# Designing a minibinder for YfcF

The target is the protein YfcF from Pseudomonadota.

Target sequence: MNQPVITLWSDANFFSPYVMSVYVALAEKGLTFTLKTVDLDGGEHLKPQWQGYDLTRRVPVLEIDGFALSESSAIDEYLEDRFAPPEWERIYPHDLQKRARARQIQAWLRSDLVPIRVERSTDVVFAEVKKPALSAEGRESAQKTD

Starting binder: SLEKILRVVRELGEEIAEKYAKGEIKDYESALKHMREFLKKNGKKFSDLGVESLLKLALNFHIAFQYIKKYQ

Folding the sequences together gives this model.
């Protein structure tokens, strides 16, 4: 009965992998929350009344106990610490090294994903790419020659 | 093993992307239901790799796969 009032701010298209991350984290922990949408195409996230919720003016935004937090990885870490296992379902590995691996992947792919998304518009990400060939064959050959 | 979980995550990324393209997934609730089913069939949980890392990796594999397929 001591669950706080939780709001997750989302894109209106339900297509953001970063919002999906927080959605899954909340659902896996069995936390009740309200999903609210912001019209990113219409610029609703840029209006003064919305800008007061986070530092980044981006979704996802978690709103809990008057605290607003953006960045999906930061939100997931906060949820894991606040609603900790074993009382709540785990969303990070328990094993220290596996948990470190999870954070490594988050940091690695954040860097890779950000350049890809910036360089390639939404259409480019899913339709066409112009990059040096990094085929599995080429990468495998380079590793073996070492 | 990490290699086994990475293979499962790659296949998950492909399946979820396909369902989005076909309109079989249109919100986070239905996406989660499909992901839970897929992971369970493969003896995996989100926490085996971490929720965010698993989802980011699935997306990254999907993008890389589309790149390779386009330029083969």
């Amino acid at each position: 009965m001591n669950q706080p009032v939780i709001t997750l701010w989302s894109d209106a298209n339900f297509f953001s992998p970063y919002v999906m991350s927080v959605y899954v984290a909340l659902a896996e922990k069995g936390l009740t929350f309200t999903l609210k949408t912001v019209d990113l195409d219409g610029g609703e996230h840029l209006k003064p009344q919305w800008q007061g919720y986070d530092l980044t003016r981006r979704v996802p935004v978690l709103e809990i106990d008057g605290f607003a937090l953006s960045e999906s990885s930061a939100i997931d870490e906060y949820l894991e610490d606040r609603f900790a296992p074993p009382e709540w379902e785990r969303i990070y590995p328990h094993d220290l090294q596996k948990r470190a691996r999870a954070r490594q992947i988050q940091a690695w792919l954040r860097s890779d994903l950000v350049p890809i998304r910036v360089e390639r518009s939404t259409d480019v990400v899913f339709a066409e790419v112009k990059k040096p060939a990094l085929s599995a064959e080429g990468r495998e050959s380079a590793q073996k020659t070492d | 093993s990490l290699e086994k979980i990475l293979r499962v995550v790659r296949e998950l990324g492909e399946e979820i992307a396909e369902k989005y393209a076909k309109g079989e997934i249109k919100d986070y609730e239905s996406a989660l239901k499909h992901m839970r089913e897929f992971l369970k069939k493969n003896g995996k949980k989100f926490s085996d790799l971490g929720v965010e890392s698993l989802l980011k990796l699935a997306l990254n594999f999907h993008i890389a796969f589309q790149y390779i397929k386009k330029y083969q």

Every structure and binding outcome here comes from prediction, and none has been measured.

## Trial 1

What does swapping Glu29 to Phe, in the binder's second helix, do?

Prediction: The swap is very harmful compared with the starting design, which remains the reference, or best design so far. Glu29 only grazes target Tyr23, yet with Phe the binder cannot be placed reliably. Losing so slight a contact does not explain the result.

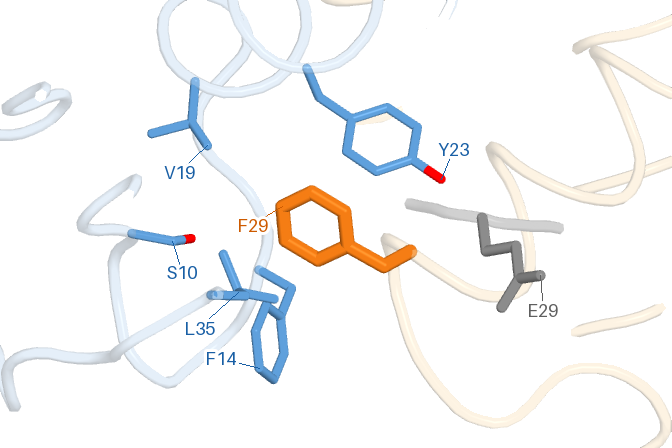
Glu29 to Phe, with the old side chain gray, the new one orange, and target residues including Phe14, Val19 and Tyr23 blue. The close-ups each come from a single predicted structure, whose polar contacts are dashed; the text goes by what most predictions agree on, which may be fewer bonds.

## Trial 2

How does the binder fare with Leu59 to Tyr in helix 3?

Prediction: This is helpful, and the variant becomes the reference. Both side chains rest against target Pro17, but the binder shifts position. An aromatic ring may offer proline a better surface than leucine does.

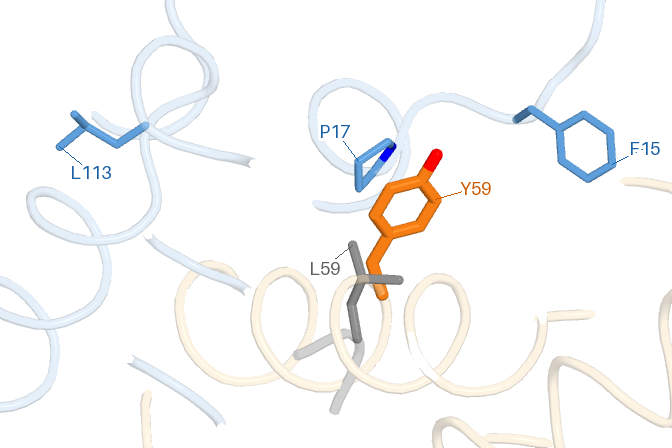
Leu59 to Tyr, with target Phe15, Pro17 and Leu113.

## Trial 3

What if Ser47 to Glu, in a binder loop, accompanies Tyr59 to Leu?

Prediction: The pair is very harmful and is dropped. Ser47 lies against target Arg90 and Ile91, and Tyr59 against target Pro17, but the variant has no dependable placement. Since Leu59 merely restores the starting residue, suspicion falls on Glu47, which may fit poorly despite the nearby positive charge.

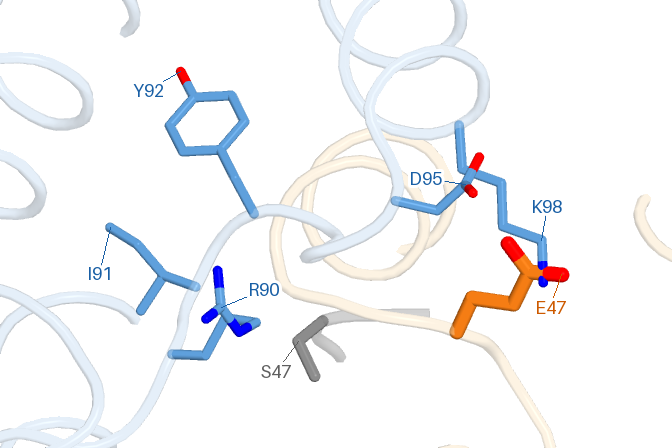
Ser47 to Glu, overlaid on the reference pose, with target Arg90, Ile91 and Asp95.

## Trial 4

What comes of Asn60 to Asp, just after binder helix 3, with Lys70 to Arg in helix 4?

Prediction: Together they are harmless but bring no gain, so the reference stands. The binder shifts, and Asp60 turns a simple contact with target Arg117 into a salt bridge. Arg70 brushes target Phe126, whereas Lys70 has no lasting partner. The cost of drawing charges out of water may offset the new bridge.

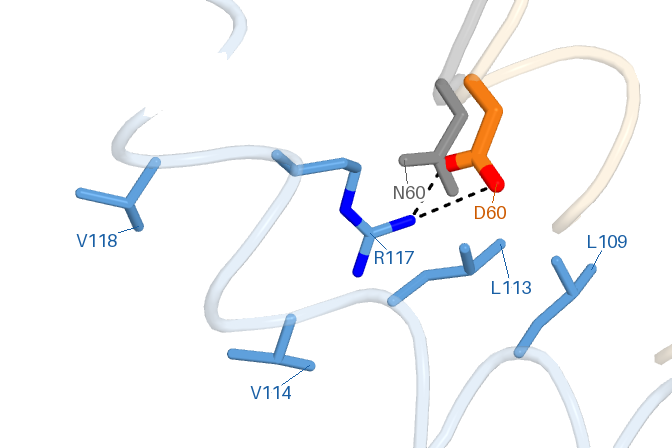
Asn60 to Asp, with target Leu109, Leu113 and Arg117.

## Trial 5

How does binder helix 2 respond to Tyr28 to Arg plus Arg36 to Lys?

Prediction: These swaps are very harmful, and neither is kept. Tyr28 hydrogen-bonds to target Asp11 and the backbone of Phe15 and Ser16, while nestling among target Phe14, Val19, Met20 and Tyr23. Arg36 forms a salt bridge with target Glu28. Afterward, no convincing complex emerges. Arginine probably suits the largely nonpolar pocket poorly, though the two swaps are not separated here.

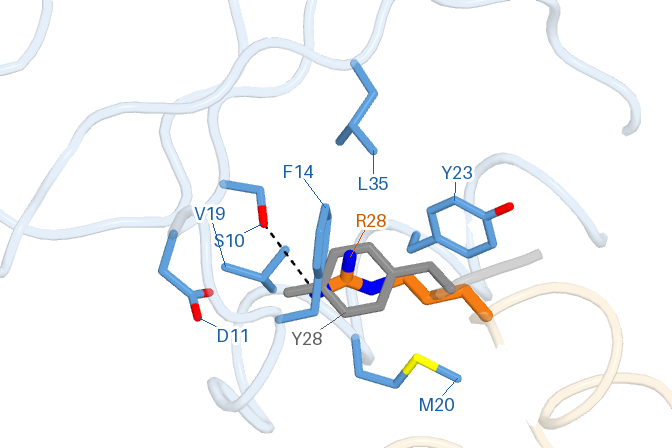
Tyr28 to Arg, with target Asp11, Phe14, Val19, Met20 and Tyr23.

## Trial 6

What follows from Arg10 to Phe in binder helix 1 and Ser53 to Leu in helix 3?

Prediction: The combination is very harmful and is discarded. Position 10 has no stable target contact either way. Ser53 sits against target Ala102 and Ile105, but Leu53 holds neither.

As the binder shifts, its Ser47 loses target Ile91 and its Leu49 loses target Ile105. Binder Tyr28 gives up a hydrogen bond to the target's Phe15 backbone and gains one to target Ser10. Leucine may be too bulky at 53, although Phe10 could also contribute.

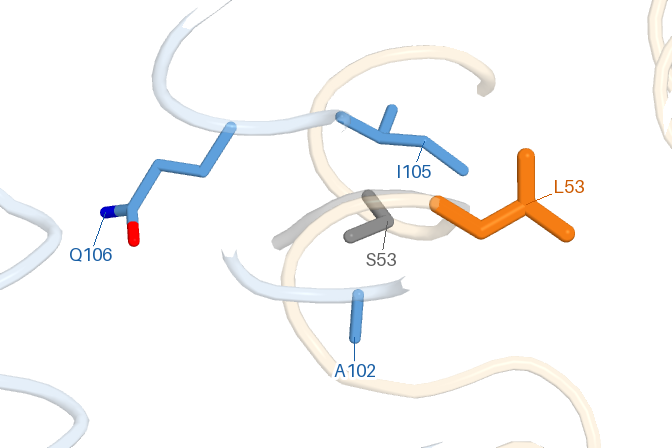
Ser53 to Leu, with target Ala102, Ile105 and Gln106.

## Trial 7

What happens when Glu29 to Trp is paired with Asp48 to Ile, in the loop before binder helix 3?

Prediction: The effect is very harmful, leaving the reference in place. Glu29 and Asp48 only skim target Tyr23 and Pro93, respectively, yet the variant finds no reliable position. Trading two charges for hydrophobic groups might disturb the binder itself, but the contacts give no clear cause.

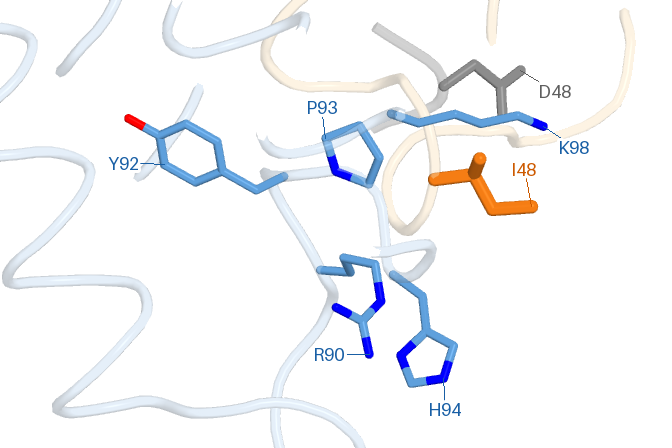
Asp48 to Ile, overlaid on the reference pose, with target Arg90, Pro93 and Lys98.

## Trial 8

What does the binder swap Asn60 to Asp do alone?

Prediction: It is harmless, with no real advantage, and is not kept. Asn60 touches target Arg117, whereas Asp60 this time only brushes target Leu109. The binder shifts, bringing its Ile68 against target Phe126. The salt bridge of trial 4 does not recur, so it seems an undependable feature.

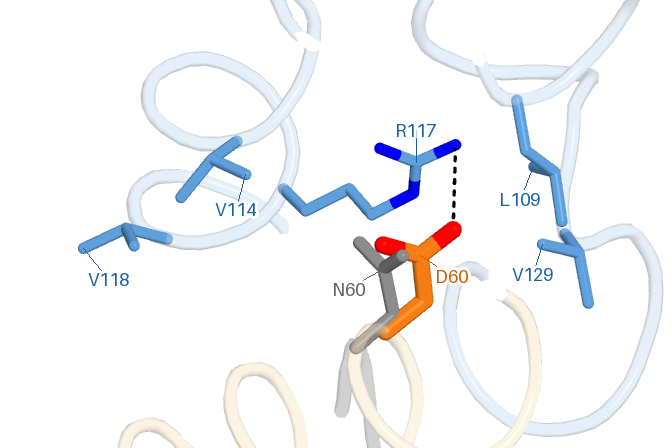
Asn60 to Asp, with target Leu109, Val114 and Arg117.

## Trial 9

What is the effect of Asp27 to Tyr, in the loop leading into binder helix 2?

Prediction: This single swap is very harmful and is dropped. Asp27 makes only glancing contact with target Phe14, and with Tyr the binder's placement becomes uncertain. The contacts do not explain why, though a large ring might disturb the neighboring binder residue, Tyr28.

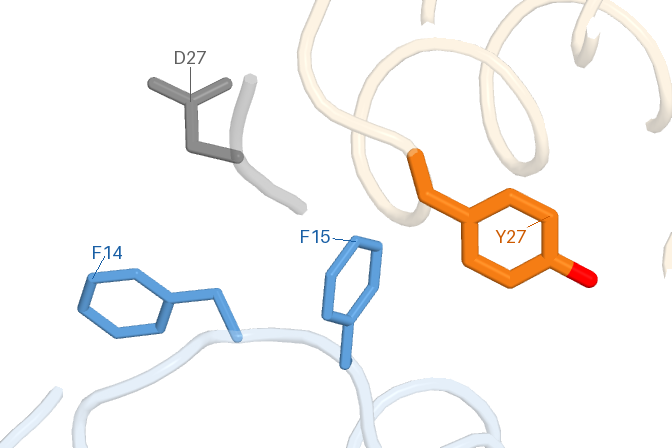
Asp27 to Tyr, overlaid on the reference pose, with target Phe14 and Phe15.

## Trial 10

How does the binder take a charge reversal, Glu29 to Lys?

Prediction: The reversal is harmless but no better, so the reference keeps Glu29. The binder shifts, and Lys grazes target Tyr23 much as Glu does. Since either charge serves, the trouble with Phe, and perhaps Trp, may lie in putting a bulky hydrophobic ring here.

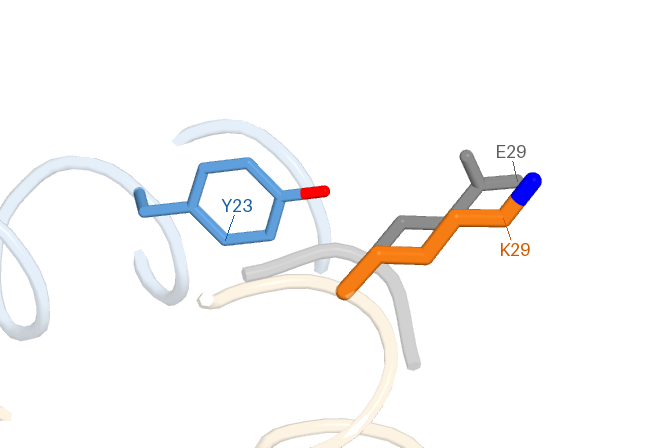
Glu29 to Lys, with target Tyr23.

## Trial 11

What results from Tyr28 to Arg together with Leu32 to Gln in binder helix 2?

Prediction: The result is very harmful, and both swaps are discarded. In the reference, Tyr28 fills its pocket and Leu32 covers target Tyr23 and Val24. The variant cannot be docked with confidence. Both swaps put more polar groups against a nonpolar surface. Arg28 is shared with trial 5, which implicates it without isolating it.

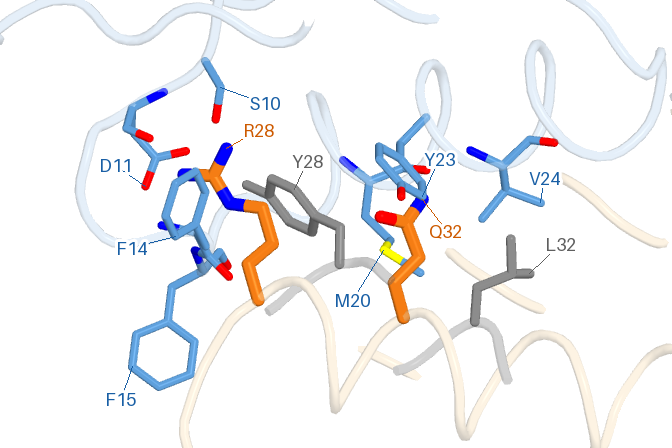
Tyr28 to Arg and Leu32 to Gln, overlaid on the reference pose, with target Asp11, Phe14, Met20, Tyr23 and Val24.

## Trial 12

What do Leu55 to Val in binder helix 3 and Lys70 to Arg in helix 4 do together?

Prediction: They are helpful, and both pass into the new reference. Val55 keeps leucine's contacts with target Met20, Ser21 and Val24, while position 70 has no steady partner before or after. The binder resettles so that its Asp27, Val51 and Tyr59 gain contacts with target Phe14, Ala25 and Met20, respectively. Binder Met35 loses target Met20, and binder Lys56 loses its hydrogen bond to the backbone of target Gln106.

The smaller valine may let the helix seat more snugly. Arg70 makes no evident difference between trials 4 and 8, which points toward Val55, though valine is not tested alone.

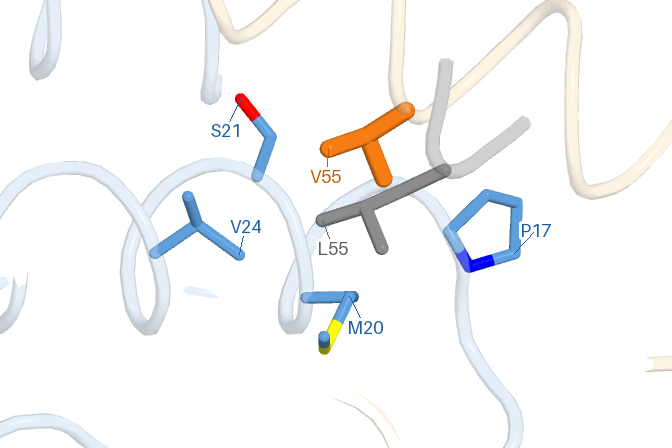
Leu55 to Val, with target Pro17, Met20, Ser21 and Val24.

## Trial 13

How does the binder fare with Tyr28 to Glu?

Prediction: The swap is very harmful, so Tyr28 stays. Tyrosine supplies hydrogen bonds and a broad surface against target Phe14, Phe15, Val19, Met20 and Tyr23. With Glu, no trustworthy arrangement appears. Glutamate likely leaves the pocket underfilled while bringing a like charge toward target Asp11.

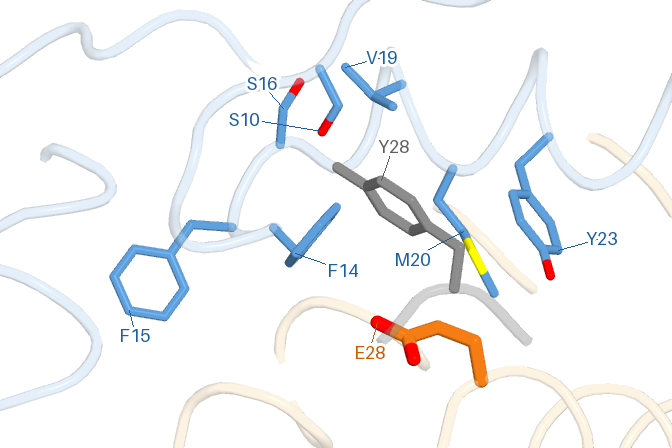
Tyr28 to Glu, with target Phe14, Phe15, Val19, Met20 and Tyr23.

## Trial 14

What does Ser53 to Ala change in binder helix 3?

Prediction: It is harmless, about level with the reference, and is not adopted. Ser53 now hydrogen-bonds to the backbone of target Ala102 and touches target Ile105. Alanine touches both without that bond, and binder Glu52 gains packing against target Ser21. Small size seems to matter more here than the hydroxyl.

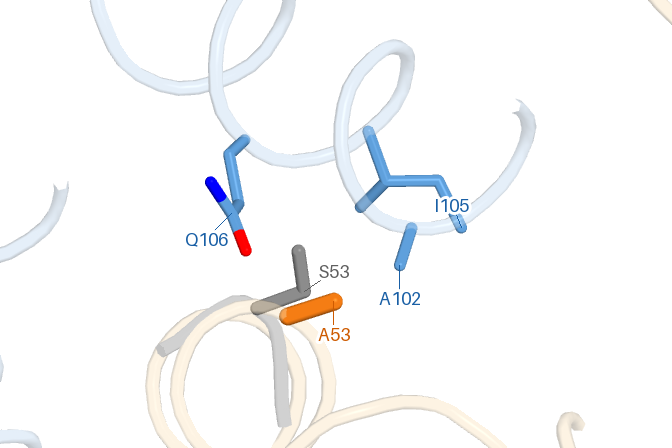
Ser53 to Ala, with target Ala102, Ile105 and Gln106.

## Trial 15

What if Arg10 to Ile in binder helix 1 joins Tyr67 to Trp in helix 4?

Prediction: The pair is harmless without improving on the reference, which stays. Position 10 still has no steady target partner. Trp67 keeps tyrosine's contact with target Trp108 and also reaches target Ile105, but the binder shifts and its Ile63 loses target Arg117. Gain and loss may cancel.

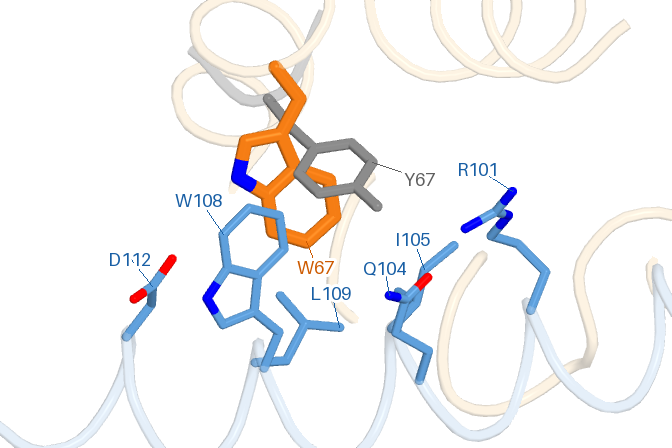
Tyr67 to Trp, with target Ile105, Trp108 and Leu109.

## Trial 16

What comes of Gln66 to Asn in binder helix 4?

Prediction: Shortening this side chain is harmless but gains nothing, and Gln66 is retained. Neither amide holds a lasting contact with the target, which may explain the indifference. The binder shifts and its Ile63 again loses target Arg117, at no apparent cost.

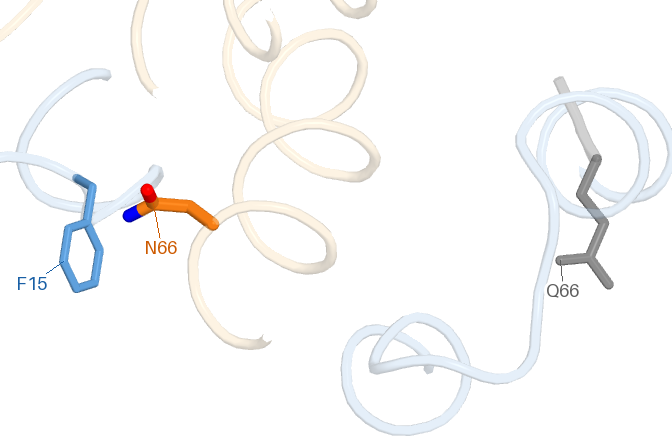
Gln66 to Asn, with the earlier binder overlaid on the new pose and target Phe15 shown.

## The resulting design

The best design is the reference from trial 12, carrying Leu55 to Val, Leu59 to Tyr and Lys70 to Arg. It is predicted to be far better than the start, and its interface is modelled with confidence.

Final binder: SLEKILRVVRELGEEIAEKYAKGEIKDYESALKHMREFLKKNGKKFSDLGVESLVKLAYNFHIAFQYIKRYQ

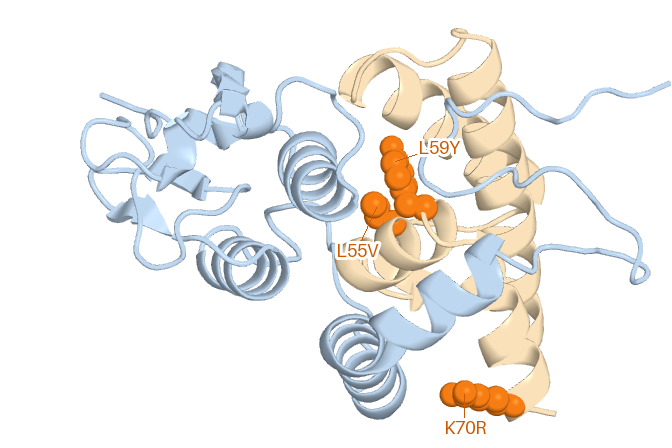
The final complex, with the target pale blue, the binder pale orange, and binder Val55, Tyr59 and Arg70 as orange spheres.

## What YfcF wants from a binder

The predictions favor tyrosine at binder position 28, combining a ring for the target's nonpolar pocket with hydrogen bonds to its Asp11 and nearby backbone. Along the same helix, binder Ala31 and Leu32 cover target Met20, Tyr23 and Val24, while Arg36 pairs with target Glu28.

In binder helix 3, they favor Tyr59 against target Pro17 and Met20, a small Ser or Ala at 53, and probably a compact hydrophobic valine at 55. Binder Val51, Glu52, Lys56 and Leu57 also line the interface, though their preferences are untested. Binder positions 60, 66, 67 and 70 tolerate conservative swaps.

The predictions argue against charged replacements for binder Tyr28 and aromatic rings at 27 or 29, even though those two neighbors contact the target only lightly. With less certainty, because the swaps come in pairs, they also discourage Glu at 47 and a bulky side chain at 53.